A nanobody on the sulfur carrier protein ThiS: a notebook of changes

The nanobody sat on one face of the target where an acidic strand, a greasy patch and a short helix come together. The target was ThiS from Desulfopila aestuarii, a small protein that carries sulfur for the making of thiamine. Every structure and every binding outcome here was computed from predicted interfaces; nothing has been measured. Residues are numbered in order along each chain as shown.

Target, ThiS: MKWIQLSRFDQAMQVRVKLLGILPSFYTGPYTEAGLDLDIPTGSTIKDLVEMLGIPRERVAIVTINNMLARAGDCIPEDGIIKLMHSIAGG

Binder, starting nanobody: QVQLQESGGGLVQAGGSLRLSCAASGNTASLSTFGWYRQAPGKEREFVAGIFVSRTEYADSVKGRFTISRDNAKNTVYLQMNSLKPEDTAVYYCAARDIKTGGKYWGQGTQVTVSS

Modelled complex:
């Protein structure tokens, strides 16, 4: 029996992304406050997601995954709800 | 509808190099995940390399020899294959995934033959 090597590029997961404050202005696709439903590779990180959306890294100050504070290197769980926020203090 | 077209395959001696190209056409705006796969005679299709935005992944058997890259302006993904071995002989397929629909697309394949 042959081994089938599965990679995270063969496996995808659905996530929801909400862009708060001025962040929707950087996303070139259609956007509403319902957020974006995206099908991304399993094992994707917050850094990967921000790059995919075309949002400048320096514009994102706060990230949550399922309402818990997260970092750029954190992996996104299946069916995760990600919120991206800009800095209120320095704008 | 999305179409993927591979090119750059051929016959090469062991130790040689080839660069494969995968040109995407049609409704490509939401294509963000690309991969290369290969299938040798009598074997199942196996993953070779993948790219999502700037992040890359490689099968262990090709790490250090193959490099995947993307030219967004040309809607083209490349596979640079160096230090080729007879074991790399296969039909190589390009694949892409639409990030909004989850739809998956395959090219028709390009033959790579590595002779000793």

On the target, the covered surface had three parts. F9 and P41 gave it a greasy edge, with the positive charge of R8 close by. L38, D39 and I40 lay along a strand, and D48, E51 and M52 lay on a helix. The binder met this surface mostly with its second and third loops. In the second loop, F52 lay against F9, I40, P41, D48 and M52, V53 touched E51 and M52, S54 hydrogen-bonded to E51, R55 paired with D48, and E57 paired with R8. In the third loop, I99 sat on L38, I40 and M52, while R97 and K104 both reached D10. T33 in the first loop touched F9 and P41, and the framework residue Y37 hydrogen-bonded to D10.

Step 1 made one change in the third loop, R97->L. Predicted affinity fell, and the starting design stayed the best design so far. The R97 side chain had hydrogen-bonded to the backbone of the target's D10 and rested on A12. With L97, the model gave no trustworthy placement at the interface. A likely reason is that leucine, having no polar group, could not replace that hydrogen bond.

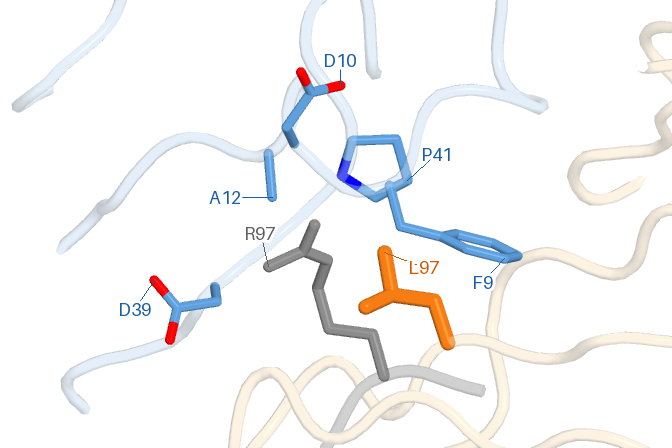
R97->L on the binder near the target's F9, D10, A12, D39 and P41, with the old side chain gray, the new one orange and the target's residues blue. In every panel, a dashed line is a polar contact in that particular model; a bond that most other predictions lack is treated as absent in the text.

Step 2 joined two changes, T33->L/R97->V. The pair was predicted to be harmful, so neither change was kept. T33 had touched F9 and P41, and R97 had held the D10 backbone; neither new side chain was placed with confidence. Valine, like leucine, lacks the polar group of arginine, which may be part of the cause. The two changes were not tried apart here, so the share owed to T33->L is unknown.

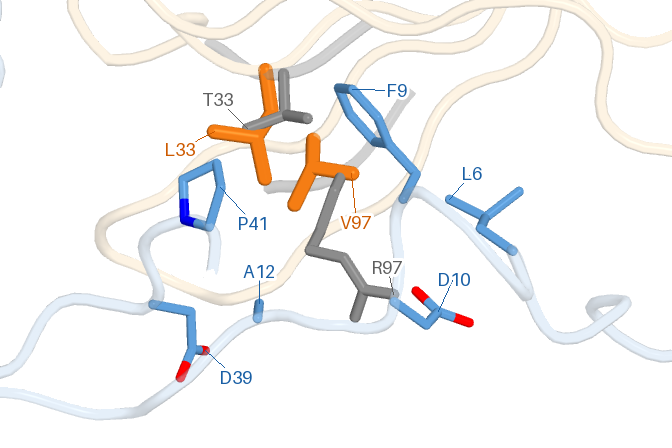
T33->L and R97->V on the binder, with the target's L6, F9, D10, A12, D39 and P41.

Step 3 turned to the centre of the second loop with F52->Y. The calculation called it harmless: predicted affinity was about level, and the starting design was kept. Y52 still lay against P41, D48 and M52 and gained R8, but it lost F9 and I40. Two contacts elsewhere also went, E44 with the target's I4 and R97 with the D10 backbone. Tyrosine is still a large aromatic residue, which may be why so much rearrangement cost so little.

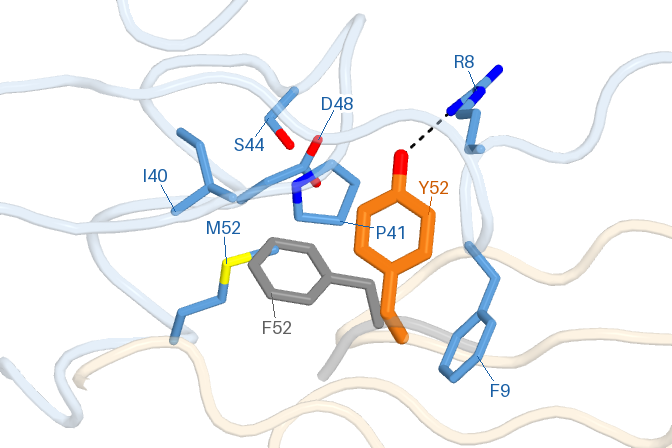
F52->Y on the binder, with the target's R8, F9, I40, P41, S44, D48 and M52.

Step 4 shortened an acid at the end of the second loop, E57->D. Again there was little to choose between the two in predicted affinity, and the change was not carried forward. E57 had paired with R8 and rested on R8 and F9. D57 kept only F9, and the contact between E44 and I4 was lost as well. Aspartate has the same charge on a shorter side chain, so it probably fell short of the salt bridge while still suiting the positive surroundings.

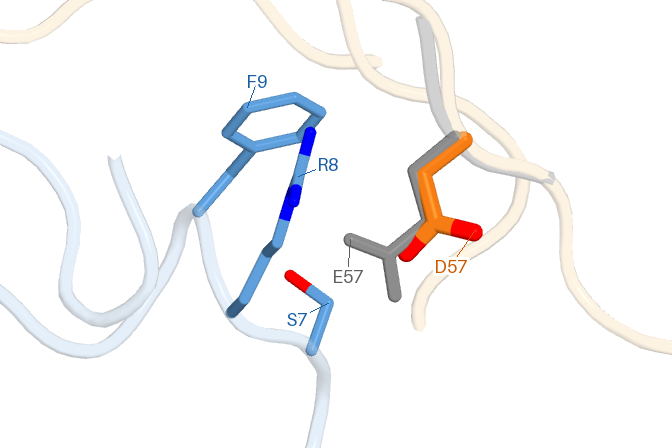
E57->D on the binder, with the target's S7, R8 and F9.

Step 5 placed a charge in the middle of the third loop, I99->R. This was disfavored by the calculation, and the starting design remained the best. I99 had lain on L38, I40 and M52, and its backbone had hydrogen-bonded to the backbone of D39. R99 had no reliable modelled position from which to read contacts. The likeliest objection is that a charged side chain was being asked to sit among greasy ones.

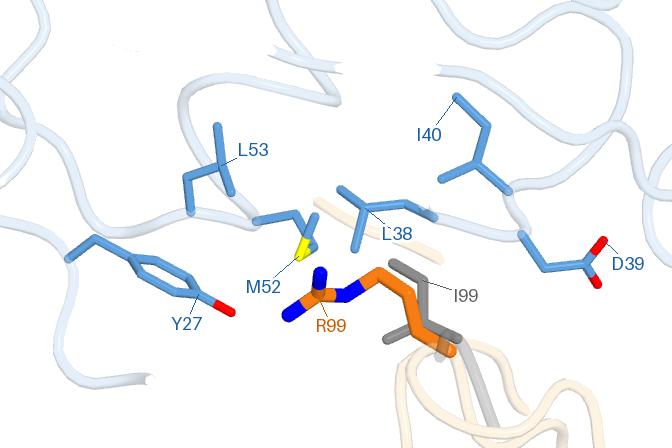
I99->R on the binder, laid onto the earlier design's pose, with the target's Y27, L38, D39, I40, M52 and L53.

Step 6 tried the same position with an aromatic residue, I99->Y. Predicted affinity rose, and this became the best design so far. Y99 kept L38, M52 and the backbone hydrogen bond with D39. It gave up I40 and gained L53. The larger aromatic side chain probably covered this greasy patch better than isoleucine had. From here on, the binder carried Y99.

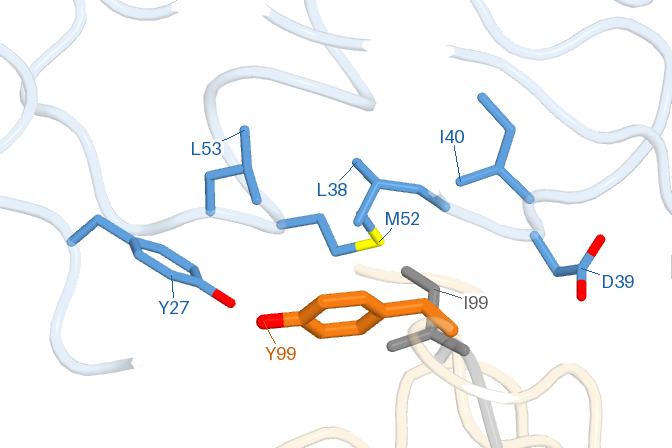
I99->Y on the binder, with the target's Y27, L38, D39, I40, M52 and L53.

Step 7 brought back an earlier change beside a new one, F52->Y/G102->D. Predicted affinity fell sharply, and both were dropped. F52 had its broad contact with F9, I40, P41, D48 and M52, while G102 only just came near D39. Neither replacement was placed with confidence. F52->Y had been harmless by itself in the starting design, so suspicion falls on G102->D, which puts a negative charge near the acidic D39. That remains a suspicion, because F52->Y was not tried alone beside Y99.

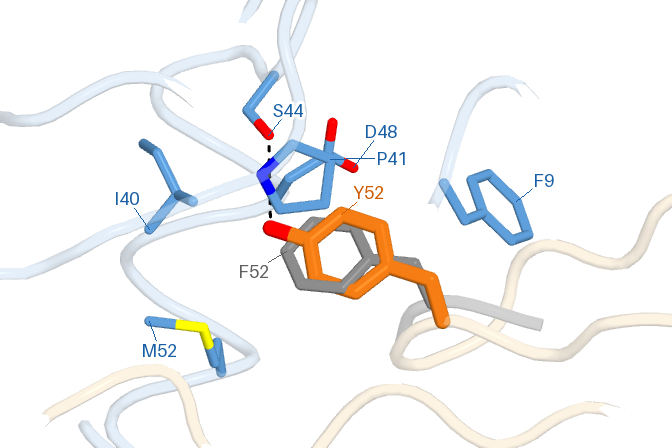
F52->Y on the binder, with the target's F9, I40, P41, S44, D48 and M52.

Step 8 made two changes in the second loop, I51->V/R55->Y. Together they were predicted to be harmful, and the design with Y99 was kept. I51 had little to do with the target, brushing F9 before and after. R55 had paired with D48, although it also lay close to the like charge of R8. Y55 instead hydrogen-bonded to R8 and rested on R8 and F9. The salt bridges from E57 to R8 and from K104 to D10 disappeared too. Losing the charge pair with D48 is a plausible cause, but the two changes were never separated.

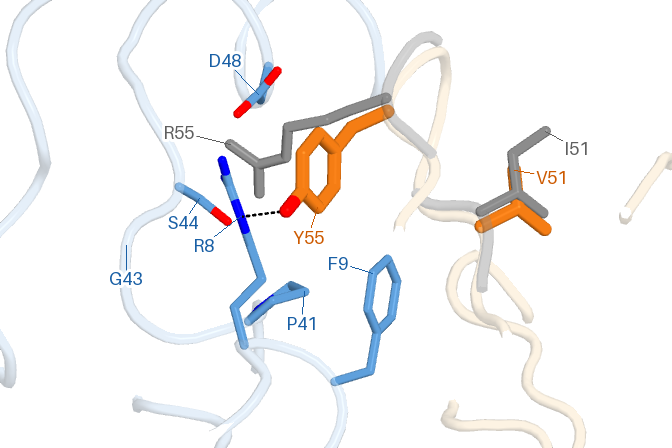
R55->Y and I51->V on the binder, with the target's R8, F9, P41, G43, S44 and D48.

Step 9 returned to the third loop with Y99->L. Predicted affinity fell, so Y99 stayed. L99 kept the backbone hydrogen bond with D39 and its touch on M52, but lost L38 and L53. Leucine is greasy but smaller and not aromatic, so it probably covered less of the patch.

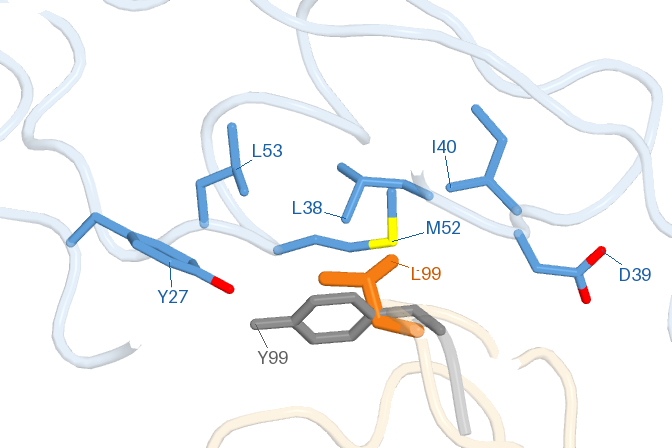
Y99->L on the binder, with the target's Y27, L38, D39, I40, M52 and L53.

Step 10 reversed a charge, E57->K. It was disfavored by the calculation, and E57 was retained. The acid had paired with R8 and touched F9; K57 lay against R8 with the same positive charge. Y37 and A95 both gained contact with F9, while F52 lost it. Repulsion between the two positive charges is the simplest explanation, and the new contacts with F9 evidently did not make up for it in the prediction.

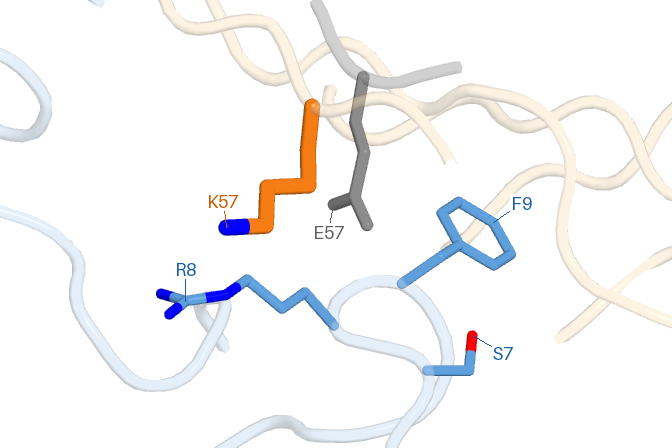
E57->K on the binder, with the target's S7, R8 and F9.

Step 11 changed a small greasy residue in the second loop, V53->H. The prediction was for weaker binding, and V53 was kept. V53 had rested on E51 and M52, and the model could not settle H53 there. Histidine is bulkier and more polar than valine, which may have suited the contact with M52 poorly.

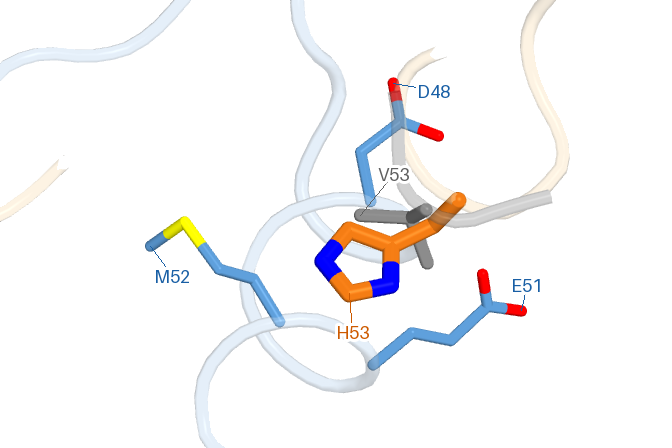
V53->H on the binder, with the target's D48, E51 and M52.

Step 12 altered the neighbouring residue, S54->Y. Here predicted affinity dropped a long way, and S54 stayed in place. The serine had made a hydrogen bond to E51, which was not seen again, since Y54 had no dependable position. Tyrosine can also hydrogen-bond, so sheer size is the likelier problem.

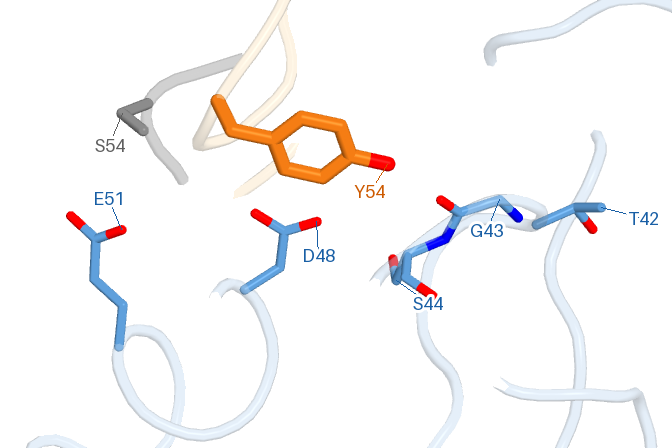
S54->Y on the binder, with the target's T42, G43, S44, D48 and E51.

Step 13 joined changes in the first and third loops, S32->A/K104->R. The pair was predicted to be helpful and became the best design so far. Little in the contacts accounts for this: A32 touched M52 as S32 had, and R104 kept the salt bridge with D10 that K104 had made. Losing a polar group beside the greasy M52 might have helped, but the credit cannot be divided between the two. Both were carried forward.

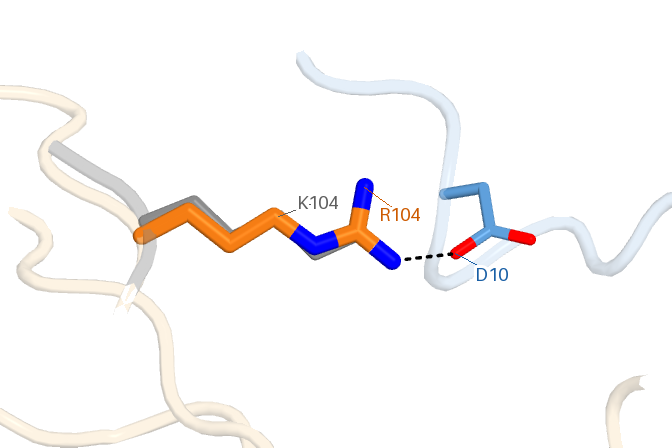
K104->R on the binder, with the target's D10.

Step 14 replaced a charged residue in the third loop, K100->I. Predicted affinity rose again, and I100 joined the best design so far. The contact was loose in both cases. K100 had skirted Y27, G29, P30 and D37, whereas I100 came near Y27, D37 and L38. A greasy side chain may simply have suited Y27 and L38 better, though contacts this faint make a thin explanation.

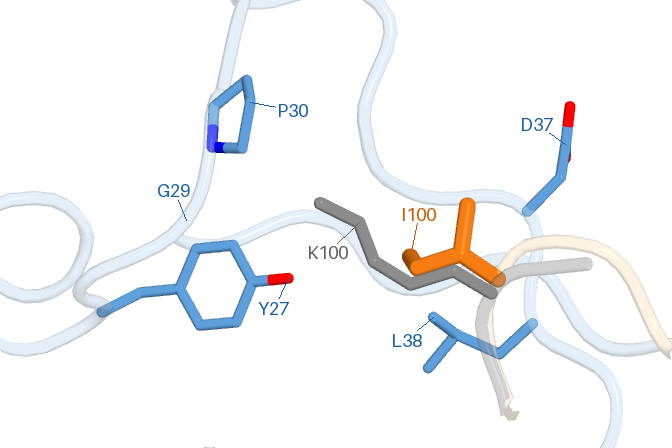
K100->I on the binder, with the target's Y27, G29, P30, D37 and L38.

Step 15 put a charge at the centre of the second loop, F52->R. It was strongly disfavored by the calculation, and F52 was kept. The phenylalanine had lain against F9, P41, D48 and M52; R52 found no position the model could support. Arginine might have been drawn to D48, but it is a poor substitute for an aromatic ring among F9, P41 and M52.

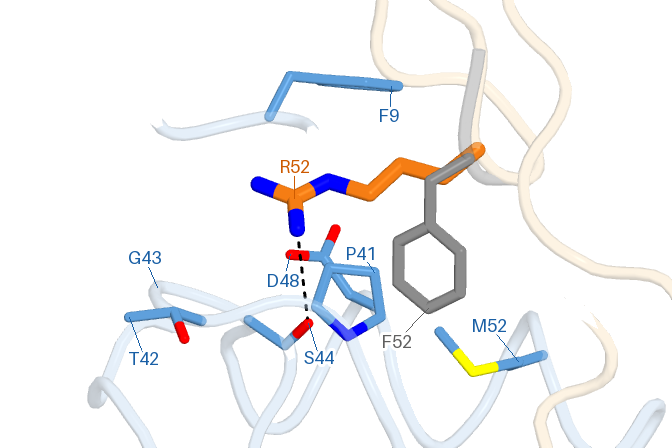
F52->R on the binder, with the target's F9, P41, T42, G43, S44, D48 and M52.

Step 16 enlarged the small residue in the first loop, A32->V. Predicted affinity fell, and A32 remained. V32 touched M52 just as A32 had, so the contacts do not explain the loss. Valine's extra bulk may have been hard to fit.

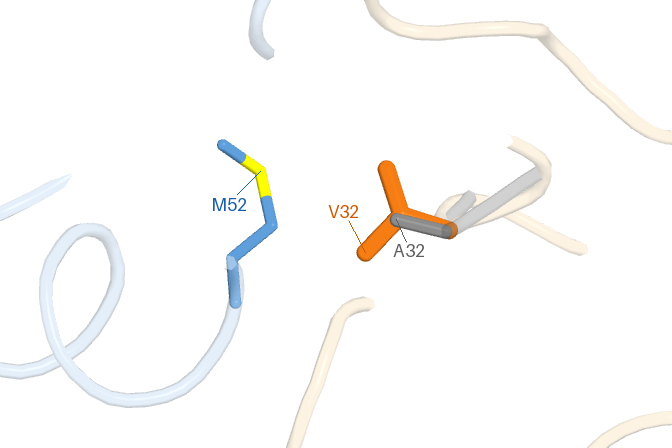
A32->V on the binder, with the target's M52.

The best design overall was therefore the one reached at step 14, carrying S32->A, I99->Y, K100->I and K104->R. Its predicted affinity was far better than that of the starting design, with moderate confidence in the modelled interface. In that model R97 paired with D39 rather than holding the D10 backbone, and E57 rested on S7 and F9 without its earlier salt bridge to R8.

Binder, best design: QVQLQESGGGLVQAGGSLRLSCAASGNTASLATFGWYRQAPGKEREFVAGIFVSRTEYADSVKGRFTISRDNAKNTVYLQMNSLKPEDTAVYYCAARDYITGGRYWGQGTQVTVSS

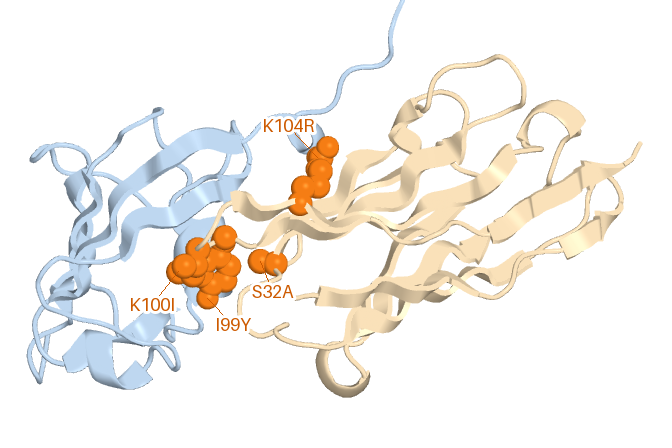
The whole complex, with the target in pale blue, the binder in pale orange and the side chains that differ from the start as orange spheres.

For this face of ThiS, the predictions favor a large aromatic residue at 99, over L38 and M52; isoleucine and leucine did less well there, and arginine was disfavored. Position 52 wants an aromatic too: F52 held throughout, tyrosine was harmless when tried alone, and arginine was very costly. Beside them, 53 favors a small greasy residue against M52, and 54 a small one near E51, with tyrosine there best avoided. Charges should answer the target's own. An acid suits 57, near R8, where aspartate was tolerated and lysine was not. Arginine is favored at 97, near D10 and D39, and probably at 55, facing D48, though R55 was only replaced together with I51. A positive residue at 104 can pair with D10, but removing that charge was not tried. At 32, alanine was favored over valine, while its advantage over serine rests on a joint change. Isoleucine was favored over lysine at 100, and a new acid at 102, near D39, is a risk not yet tested alone.